# Editing a minibinder against a PepSY-like protein

The starting design was a helical minibinder of 92 residues, set against a putative beta-lactamase-inhibitor-like, PepSY-like domain-containing protein from Fulvivirgaceae.

Target sequence: MTFTSSNSTNMKKLLSLIIAISAITVVNGQDIAQSEVPSVILNNFKLNFEKATDVDWEIKGEEYKVEFEINHEDHDVWFDKKGNVLKHKQDLSLSNLPTNIKQKIETDFKSYKIDDIDKIEIAGKTTFEVELESNAGDKVVVFSSDGKVENQK

Starting design: SERELQQLVVLLYLGAQETEHEHVQRALKRAFRRAMRGEGDRDEMIAALRYFARKSKGTEEMDRVIARIRASRLPPSMQEEAIRRLRSFFGV

Modelled complex:
């Protein structure tokens, strides 16, 4: 069952609720309209991510973040004001996790189930953050592209 | 109902601000943004909040959301209802 909200009065009530609770803290990035995104950033985004859907923009400090979806995978990209990509994070499906990392998990983390996977690129370096679940607790393991564990949280 | 929608929207917004789990945050933000556009889906909102509860058990995230509700300008009856609904998702 969907909430169909074609009533402008209902939307005004929702907005007033958000105002009532947001006056206490402002620690997250702020949503902005695409029209407020600098053209150098918007052009880079559109050139490199043509198939993007569900696009939402945020600003935090001097960085612009775009959240979008391609082929049922969520993407986050951070830009500086000059339009350079600072970080690209992709919510990766299990089928797209590199085989060497899957095998490493099967060997060294046998009691865990793979939950969430992120592929992260910063300055040309790729890592994979994998959330592993077990009855005894969860952990996040960071793998290099060659399958070595770089960090555990 | 309108009251249920209001409660779910409040929890989605606050959960998204308080969770440190980026995938949970993304799910809460997606449901929230759709609701604010008039495209709210009750099943999506519930699913996002259940996901928040599952990943946030054993953390202080529920307590931080409760603190935000109690410190807010929401009417007291709405505060109590929102807290009760949030606890229901956490099984407490």
């Amino acid at each position: 069952m969907t909430f169909t909200s074609s009533n402008s009065t209902n939307m005004k009530k929702l907005l007033s609720l958000i105002i009532a609770i947001s006056a206490i803290t402002v620690v997250n990035g702020q949503d902005i309209a695409q029209s407020e995104v600098p053209s150098v950033i918007l052009n880079n985004f559109k050139l490199n991510f043509e198939k993007a859907t569900d696009v939402d923009w945020e600003i935090k400090g001097e960085e612009y973040k775009v959240e979008f979806e391609i082929n049922h995978e969520d993407h986050d990209v951070w830009f500086d004001k000059k339009g350079n990509v600072l970080k690209h994070k992709q919510d990766l499906s299990l089928s797209n996790l590199p085989t060497n990392i899957k095998q490493k998990i099967e060997t060294d983390f046998k009691s865990y189930k793979i939950d969430d996977i992120d592929k992260i690129e910063i300055a040309g370096k790729t890592t994979f953050e994998v959330e592993l679940e077990s009855n005894a607790g969860d952990k996040v393991v960071v793998f290099s592209s060659d399958g070595k564990v770089e960090n555990q949280k | 109902s309108e009251r249920e929608l209001q409660q779910l929207v409040v929890l989605l917004y606050l959960g998204a601000q308080e969770t440190e789990h980026e995938h949970v945050q993304r799910a809460l933000k997606r449901a929230f943004r759709r609701a604010m556009r008039g495209e709210g889906d009750r099943d999506e909102m519930i699913a996002a909040l259940r996901y928040f509860a599952r990943k946030s058990k054993g953390t202080e995230e529920m307590d931080r959301v409760i603190a935000r509700i109690r410190a807010s300008r929401l009417p007291p009856s709405m505060q109590e209802e929102a807290i009760r609904r949030l606890r229901s998702f956490f099984g407490v």

The binder's first helix lay along a hydrophobic helix near the target's N-terminus. Its second and third helices pointed arginines and lysines at target strands rich in aspartate and glutamate.

All structures and outcomes here were computed rather than measured, so real binding may differ. Each trial edited the best design so far, called the working design. Residues belong to the binder unless labelled as the target's.

## Trial 1: p.Glu2Gln and p.Arg26Leu

These edits gave a worse predicted binder. Arg26, on helix 2, had formed salt bridges with target Glu67, Asp74 and Asp76 and hydrogen-bonded to the backbone of target Phe68. Leucine still packed there but could make none of those bonds. Gln2 also gave up a salt bridge to target Lys13, so lost charge pairing at either site may have been responsible.

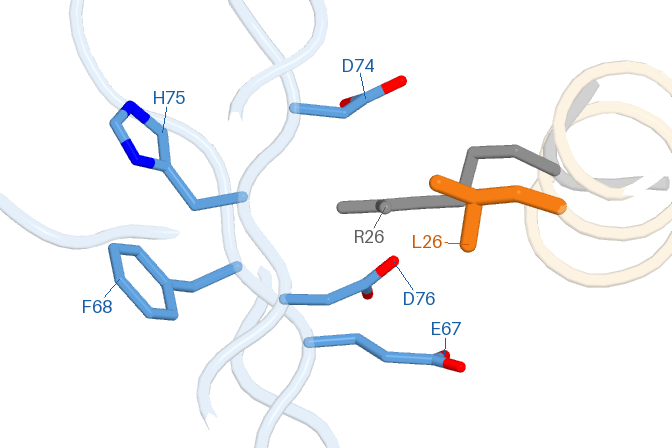
The p.Arg26Leu edit, with the old side chain gray, the new one orange and target residues including Glu67, Asp74 and Asp76 blue. Only one of the repeated predictions is pictured each time, with dashes for its possible hydrogen bonds; the text counts only contacts that most of the models share.

## Trial 2: p.Leu5Glu, p.Gln6Phe and p.Glu22Tyr

Given these edits, the variant was expected to surpass the working design in binding. The pose shifted, and where Gln6 had touched target Leu17, Phe6 lay against target Met11, Leu14 and Leu15, a greasy patch suited to an aromatic ring. Glu5 kept contact with target Phe3 and traded target Leu14 for Met11. Tyr22 replaced a salt bridge to target Lys89 with packing, and hydrogen-bonded to target Lys65 and Asp76. Any of the three may have helped, and all were carried forward.

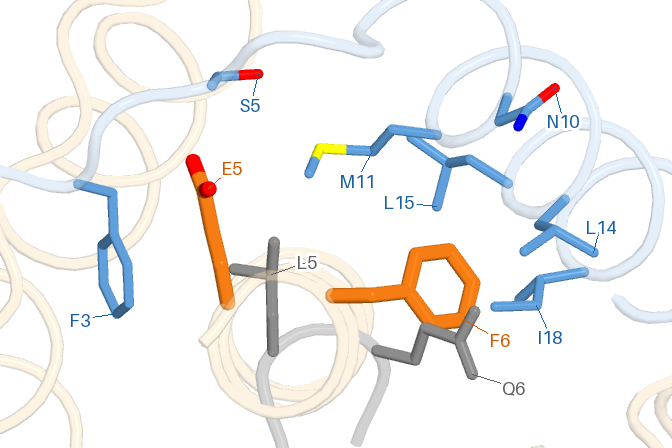
The p.Gln6Phe and p.Leu5Glu edits with target Phe3, Met11, Leu14 and Leu15.

## Trial 3: p.Glu2Pro, p.Leu14Ile and p.Lys55Ala

What these edits did, basically, was reduce predicted binding. Glu2 and Leu14 had only grazed the target, but Lys55, on helix 3, had paired with target Asp115, Glu131 and Glu133. None of the replacements held a contact. Removing the positive charge from that acidic cluster seems the likeliest cost.

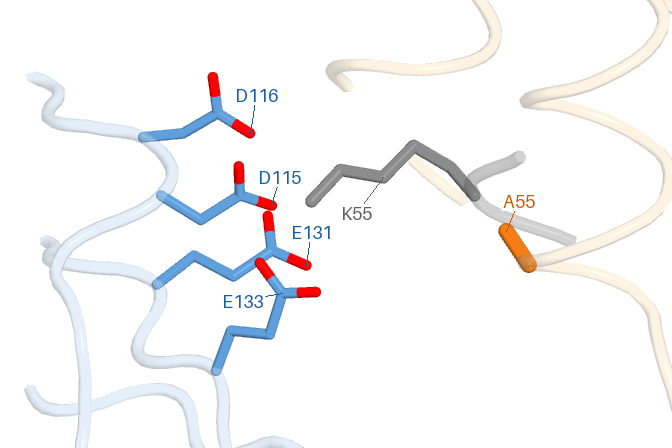
The p.Lys55Ala edit with target Asp115, Glu131 and Glu133.

## Trial 4: p.Phe6Glu, p.Lys29Ser and p.Met36Phe

With these edits, the binder was predicted to bind far worse. Glu6 left the hydrophobic patch for target Leu17, and Ser29 lost lysine's salt bridges to target Glu58 and Glu67. Met36 had touched target Lys12 and Leu15; in a shifted pose, Phe36 covered target Met11, Leu14 and Leu15. Reaching that patch from another position apparently did not offset the losses.

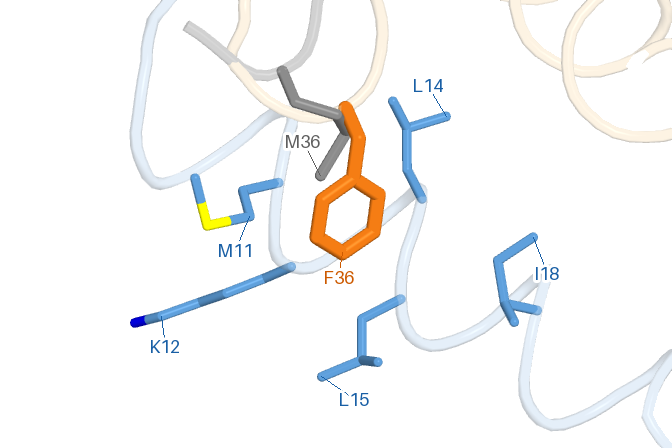
The p.Met36Phe edit with target Met11, Lys12, Leu14 and Leu15.

## Trial 5: p.Glu5Phe, p.Lys29Arg and p.Arg73Gly

Against the target, this variant performed worse than the working design in the prediction. Despite its size, Phe5 only brushed target Met11 and Leu14, whereas Glu5 had packed against target Phe3 and Met11. Gly73 lost a loop contact with target Ile21. Arg29 kept lysine's salt bridges, which suggests the reduced packing mattered more.

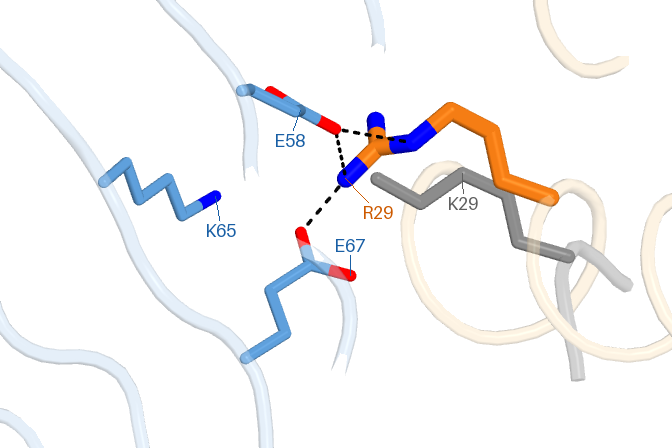
The p.Lys29Arg edit with target Glu58, Lys65 and Glu67.

## Trial 6: p.Tyr13Asp, p.Gln17Phe and p.Arg33Ala

Next to the working design, this variant was modelled as binding far worse. It could not be placed reliably, so only the old contacts offer clues. Tyr13 had rested on target Ile19, Gln17 had met target Val26 and Asn28, and Arg33 had paired with target Asp31, Asp56, Glu58 and Glu67. Alanine cannot sustain that network, and aspartate is a poor partner for isoleucine, so both may have contributed.

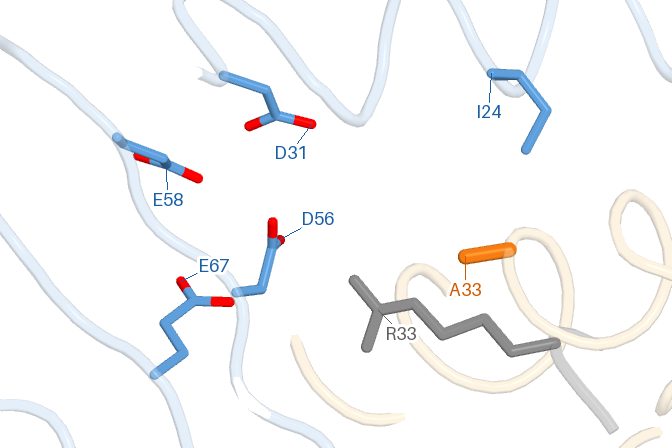
The p.Arg33Ala edit with target Asp31, Asp56, Glu58 and Glu67.

## Trial 7: p.Glu5Leu, p.Val9Tyr and p.Arg26Asn

The predicted result was a far worse binder, with no dependable pose. Glu5 and Val9 had both touched target Met11, where a bulky tyrosine might not fit. Asparagine, short and neutral, could not reproduce Arg26's salt bridges to target Glu67 and Asp76.

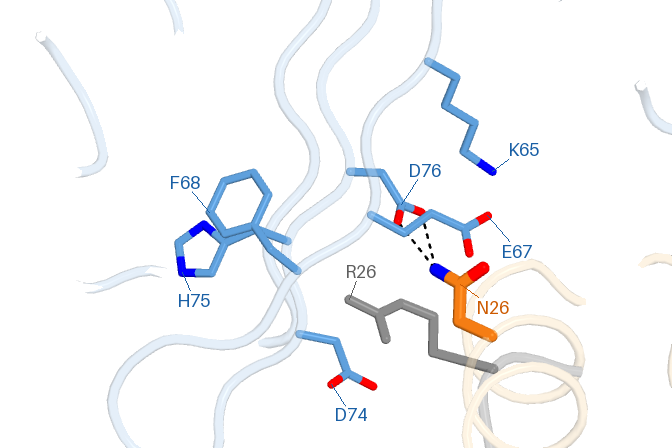
The p.Arg26Asn edit with target Glu67, Asp74 and Asp76.

## Trial 8: p.Tyr13Phe and p.Glu44Arg

Given this pair, the variant was expected to roughly equal the working design. Position 13 moved from target Ile19 to Val27 as the pose shifted. Arg44, on helix 3, formed a salt bridge with target Asp54, where glutamate had made no lasting contact. Gains and losses may have cancelled, and the working design stayed unchanged.

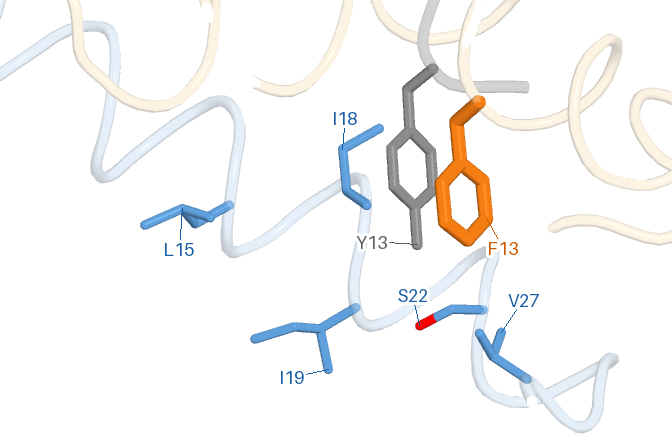
The p.Tyr13Phe edit with target Ile19 and Val27.

## Trial 9: p.His23Tyr and p.Arg42Tyr

In essence, these edits lowered predicted binding. Tyr23 kept histidine's hydrogen bond to target Asp118 but lost its packing against target Asp91, and neighbouring Tyr22 lost its bond to target Lys65. Unlike Arg42, Tyr42 engaged target Met1 and Phe3, but the pair still fell short. The smaller histidine may fit its acidic site better.

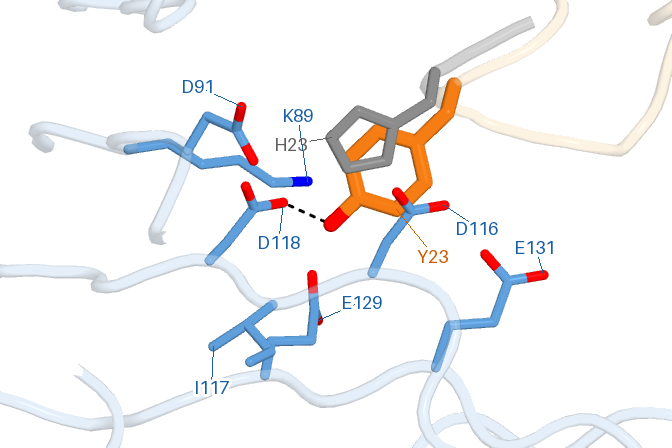
The p.His23Tyr edit with target Asp91, Asp116 and Asp118.

## Trial 10: p.Lys29Arg, p.Glu44Arg and p.Arg68Gln

With these edits, the binder was predicted to bind better. Arg29 retained the salt bridges to target Glu58 and Glu67 and added packing against target Asn28, though it remained near the like-charged target Lys65. Arg44 again paired with target Asp54. Gln68, on helix 4, exchanged a hydrogen bond to the backbone of target Ser22 for packing against target Ile24.

All three were carried forward. Each arginine had appeared in a variant that brought no gain, so the benefit may lie in Gln68, the combination or the absence of those earlier companion edits.

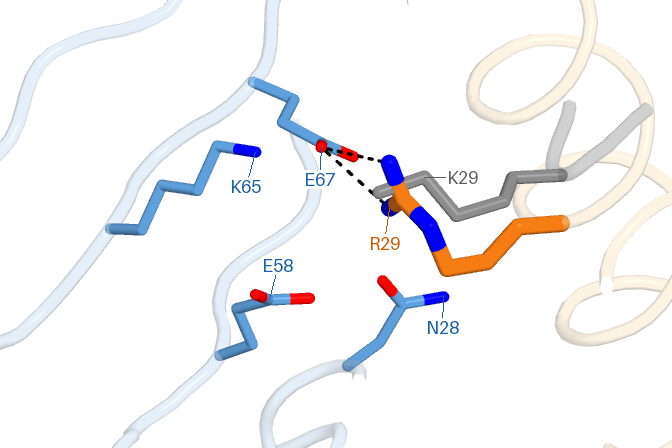
The p.Lys29Arg edit with target Asn28, Glu58, Lys65 and Glu67.

## Trial 11: p.Glu2His and p.Val9Lys

This variant's computed performance was about on par with the working design. Glu2 had touched target Asn7 and Val9 target Met11, while neither replacement held a contact. Those contacts at the start of helix 1 therefore looked dispensable. Neither edit was kept.

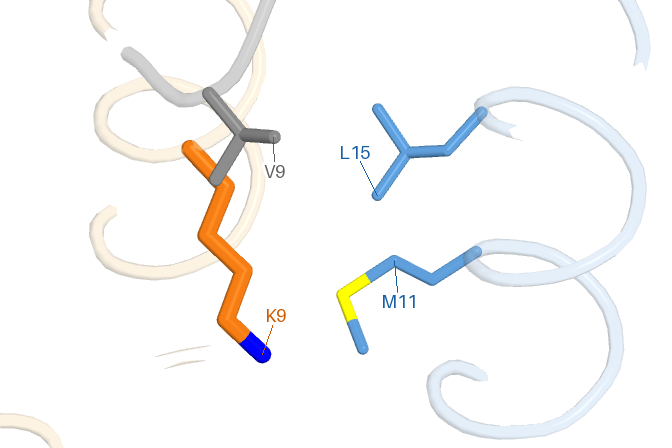
The p.Val9Lys edit with target Met11 and Leu15.

## Trial 12: p.Phe6Met, p.Arg26Glu and p.Arg30Ala

Beside the working design, this variant was predicted to bind far worse, and no trustworthy pose emerged. Arg26 had paired with target Asp74 and Asp76, and Arg30 with target Asp54, Asp56 and Glu67. Removing one positive charge and reversing the other probably replaced attraction with repulsion. Losing Phe6's ring beside target Met11 and Leu14 may have added to the cost.

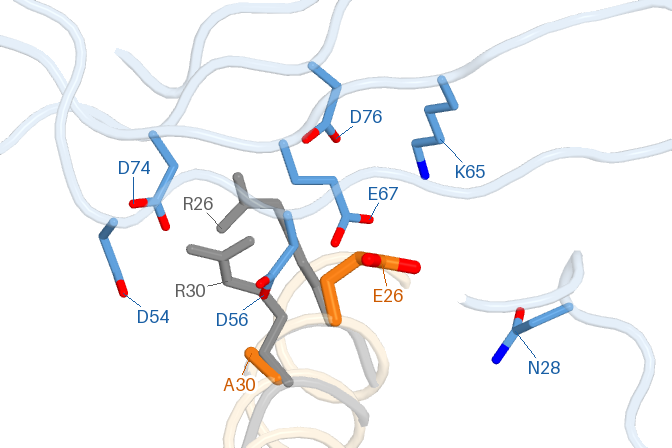
The p.Arg26Glu and p.Arg30Ala edits, laid onto the earlier design's pose, with target Asp54, Asp56, Glu67, Asp74 and Asp76.

## Trial 13: p.Arg26Phe, p.Arg30Asn and p.Arg37Gln

These edits made a far worse predicted binder, again without a reliable placement. Along with Arg26 and Arg30, they removed Arg37, the partner of target Asp31 and Asp56. Every replacement was neutral, suggesting that bulk and hydrogen-bonding groups could not stand in for positive charge on helix 2.

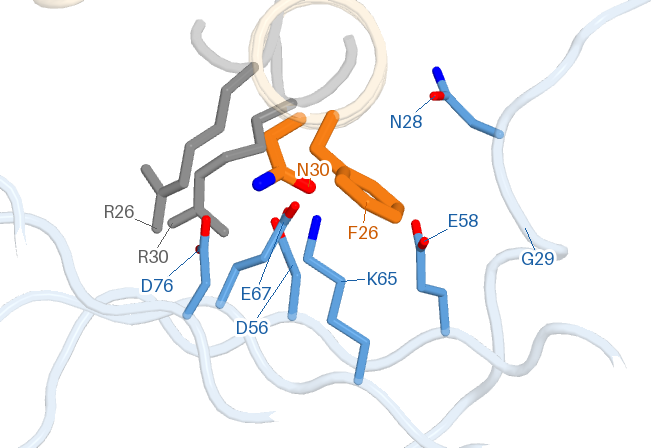
The p.Arg26Phe and p.Arg30Asn edits, laid onto the earlier design's pose, with target Asp56, Glu67 and Asp76.

## Trial 14: p.Gln25Glu and p.Arg85Ile

Given these edits, the variant was expected to bind better than the working design. Gln25 had only skimmed target Asn28, and Glu25 held no contact. Position 85, on helix 5, had no steady contact before or after. Elsewhere, Arg26 regained its salt bridge to target Glu67 and Glu5 left target Met11, but the contacts do not clearly explain the gain. Both edits were carried forward.

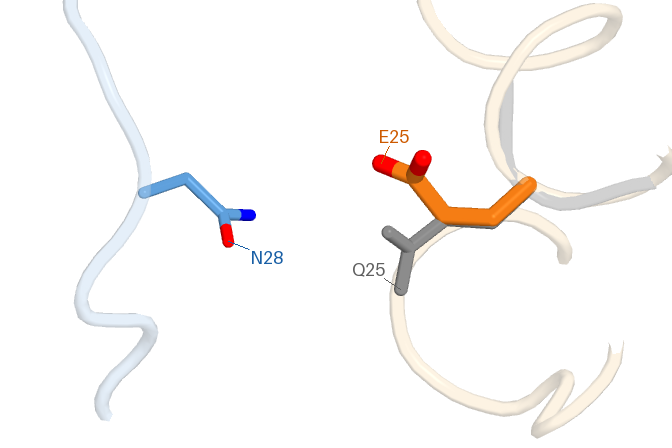
The p.Gln25Glu edit with target Asn28.

## Trial 15: p.Arg29Trp and p.Arg37Pro

What this pair did was sharply reduce predicted binding, leaving the pose uncertain. Arg29 had formed a salt bridge with target Glu67, and Arg37 with target Asp31 and Asp56. Both charges were gone, and proline, which lacks a backbone amide hydrogen, may also have disturbed helix 2.

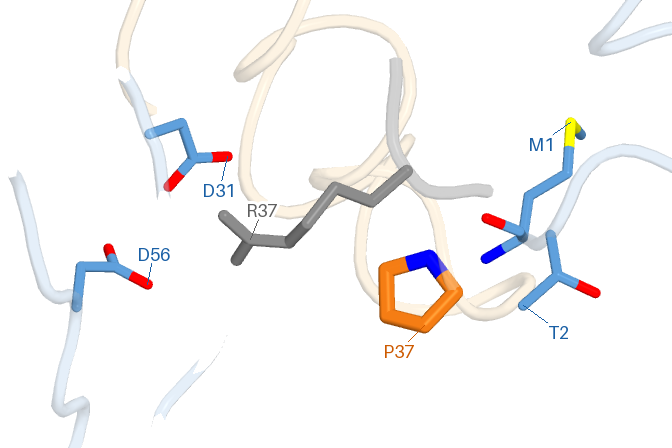
The p.Arg37Pro edit, laid onto the earlier design's pose, with target Asp31 and Asp56.

## Trial 16: p.Tyr13Phe, p.Gln17His and p.Asp41Gly

With these edits, the binder was expected to bind far worse. The pose shifted, Phe13 left target Ile19 for Ile24 and Val27, and His17 lost glutamine's contact with target Val26. Position 41 held no contact either way, though glycine may have loosened its loop. Phe13 had been tolerated in trial 8, which points to the other edits or the combination.

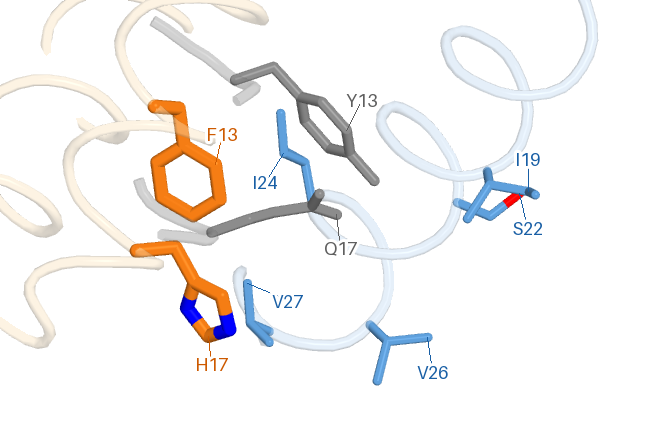
The p.Tyr13Phe and p.Gln17His edits with target Ile19, Ile24, Val26 and Val27.

## The final design

The best design came from trial 14 and was predicted to bind far better than the start, with a confidently modelled interface. It carried p.Leu5Glu, p.Gln6Phe, p.Glu22Tyr, p.Gln25Glu, p.Lys29Arg, p.Glu44Arg, p.Arg68Gln and p.Arg85Ile.

Final sequence: SEREEFQLVVLLYLGAQETEHYHVERALRRAFRRAMRGEGDRDRMIAALRYFARKSKGTEEMDRVIAQIRASRLPPSMQEEAIRILRSFFGV

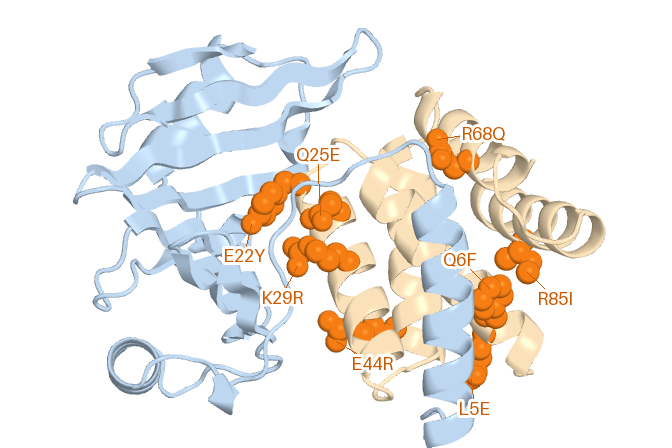
The final complex, with the target pale blue, the binder pale orange and side chains that differ from the start as orange spheres.

## What this target wants

Above all, the predictions favor long, positive side chains facing the target's acidic strands: arginines at 26, 29, 30, 33, 34 and 37 on helix 2, supported by Arg44 and Lys55. Beside them, they favor rings that can hydrogen-bond, as His21, Tyr22 and His23 did. Along the target's hydrophobic N-terminal stretch, they favor aromatic packing from Phe6 and Tyr13, with Gln17 against target Val26.

Because edits always came in groups, each residue's share remains an inference. Still, the predictions argue against neutralizing or reversing the interface's positive charges, especially Arg26, whose every replacement came in a poorer variant. More tentatively, they discourage acidic residues at 6 and 13, a larger ring at 23 and proline in helix 2.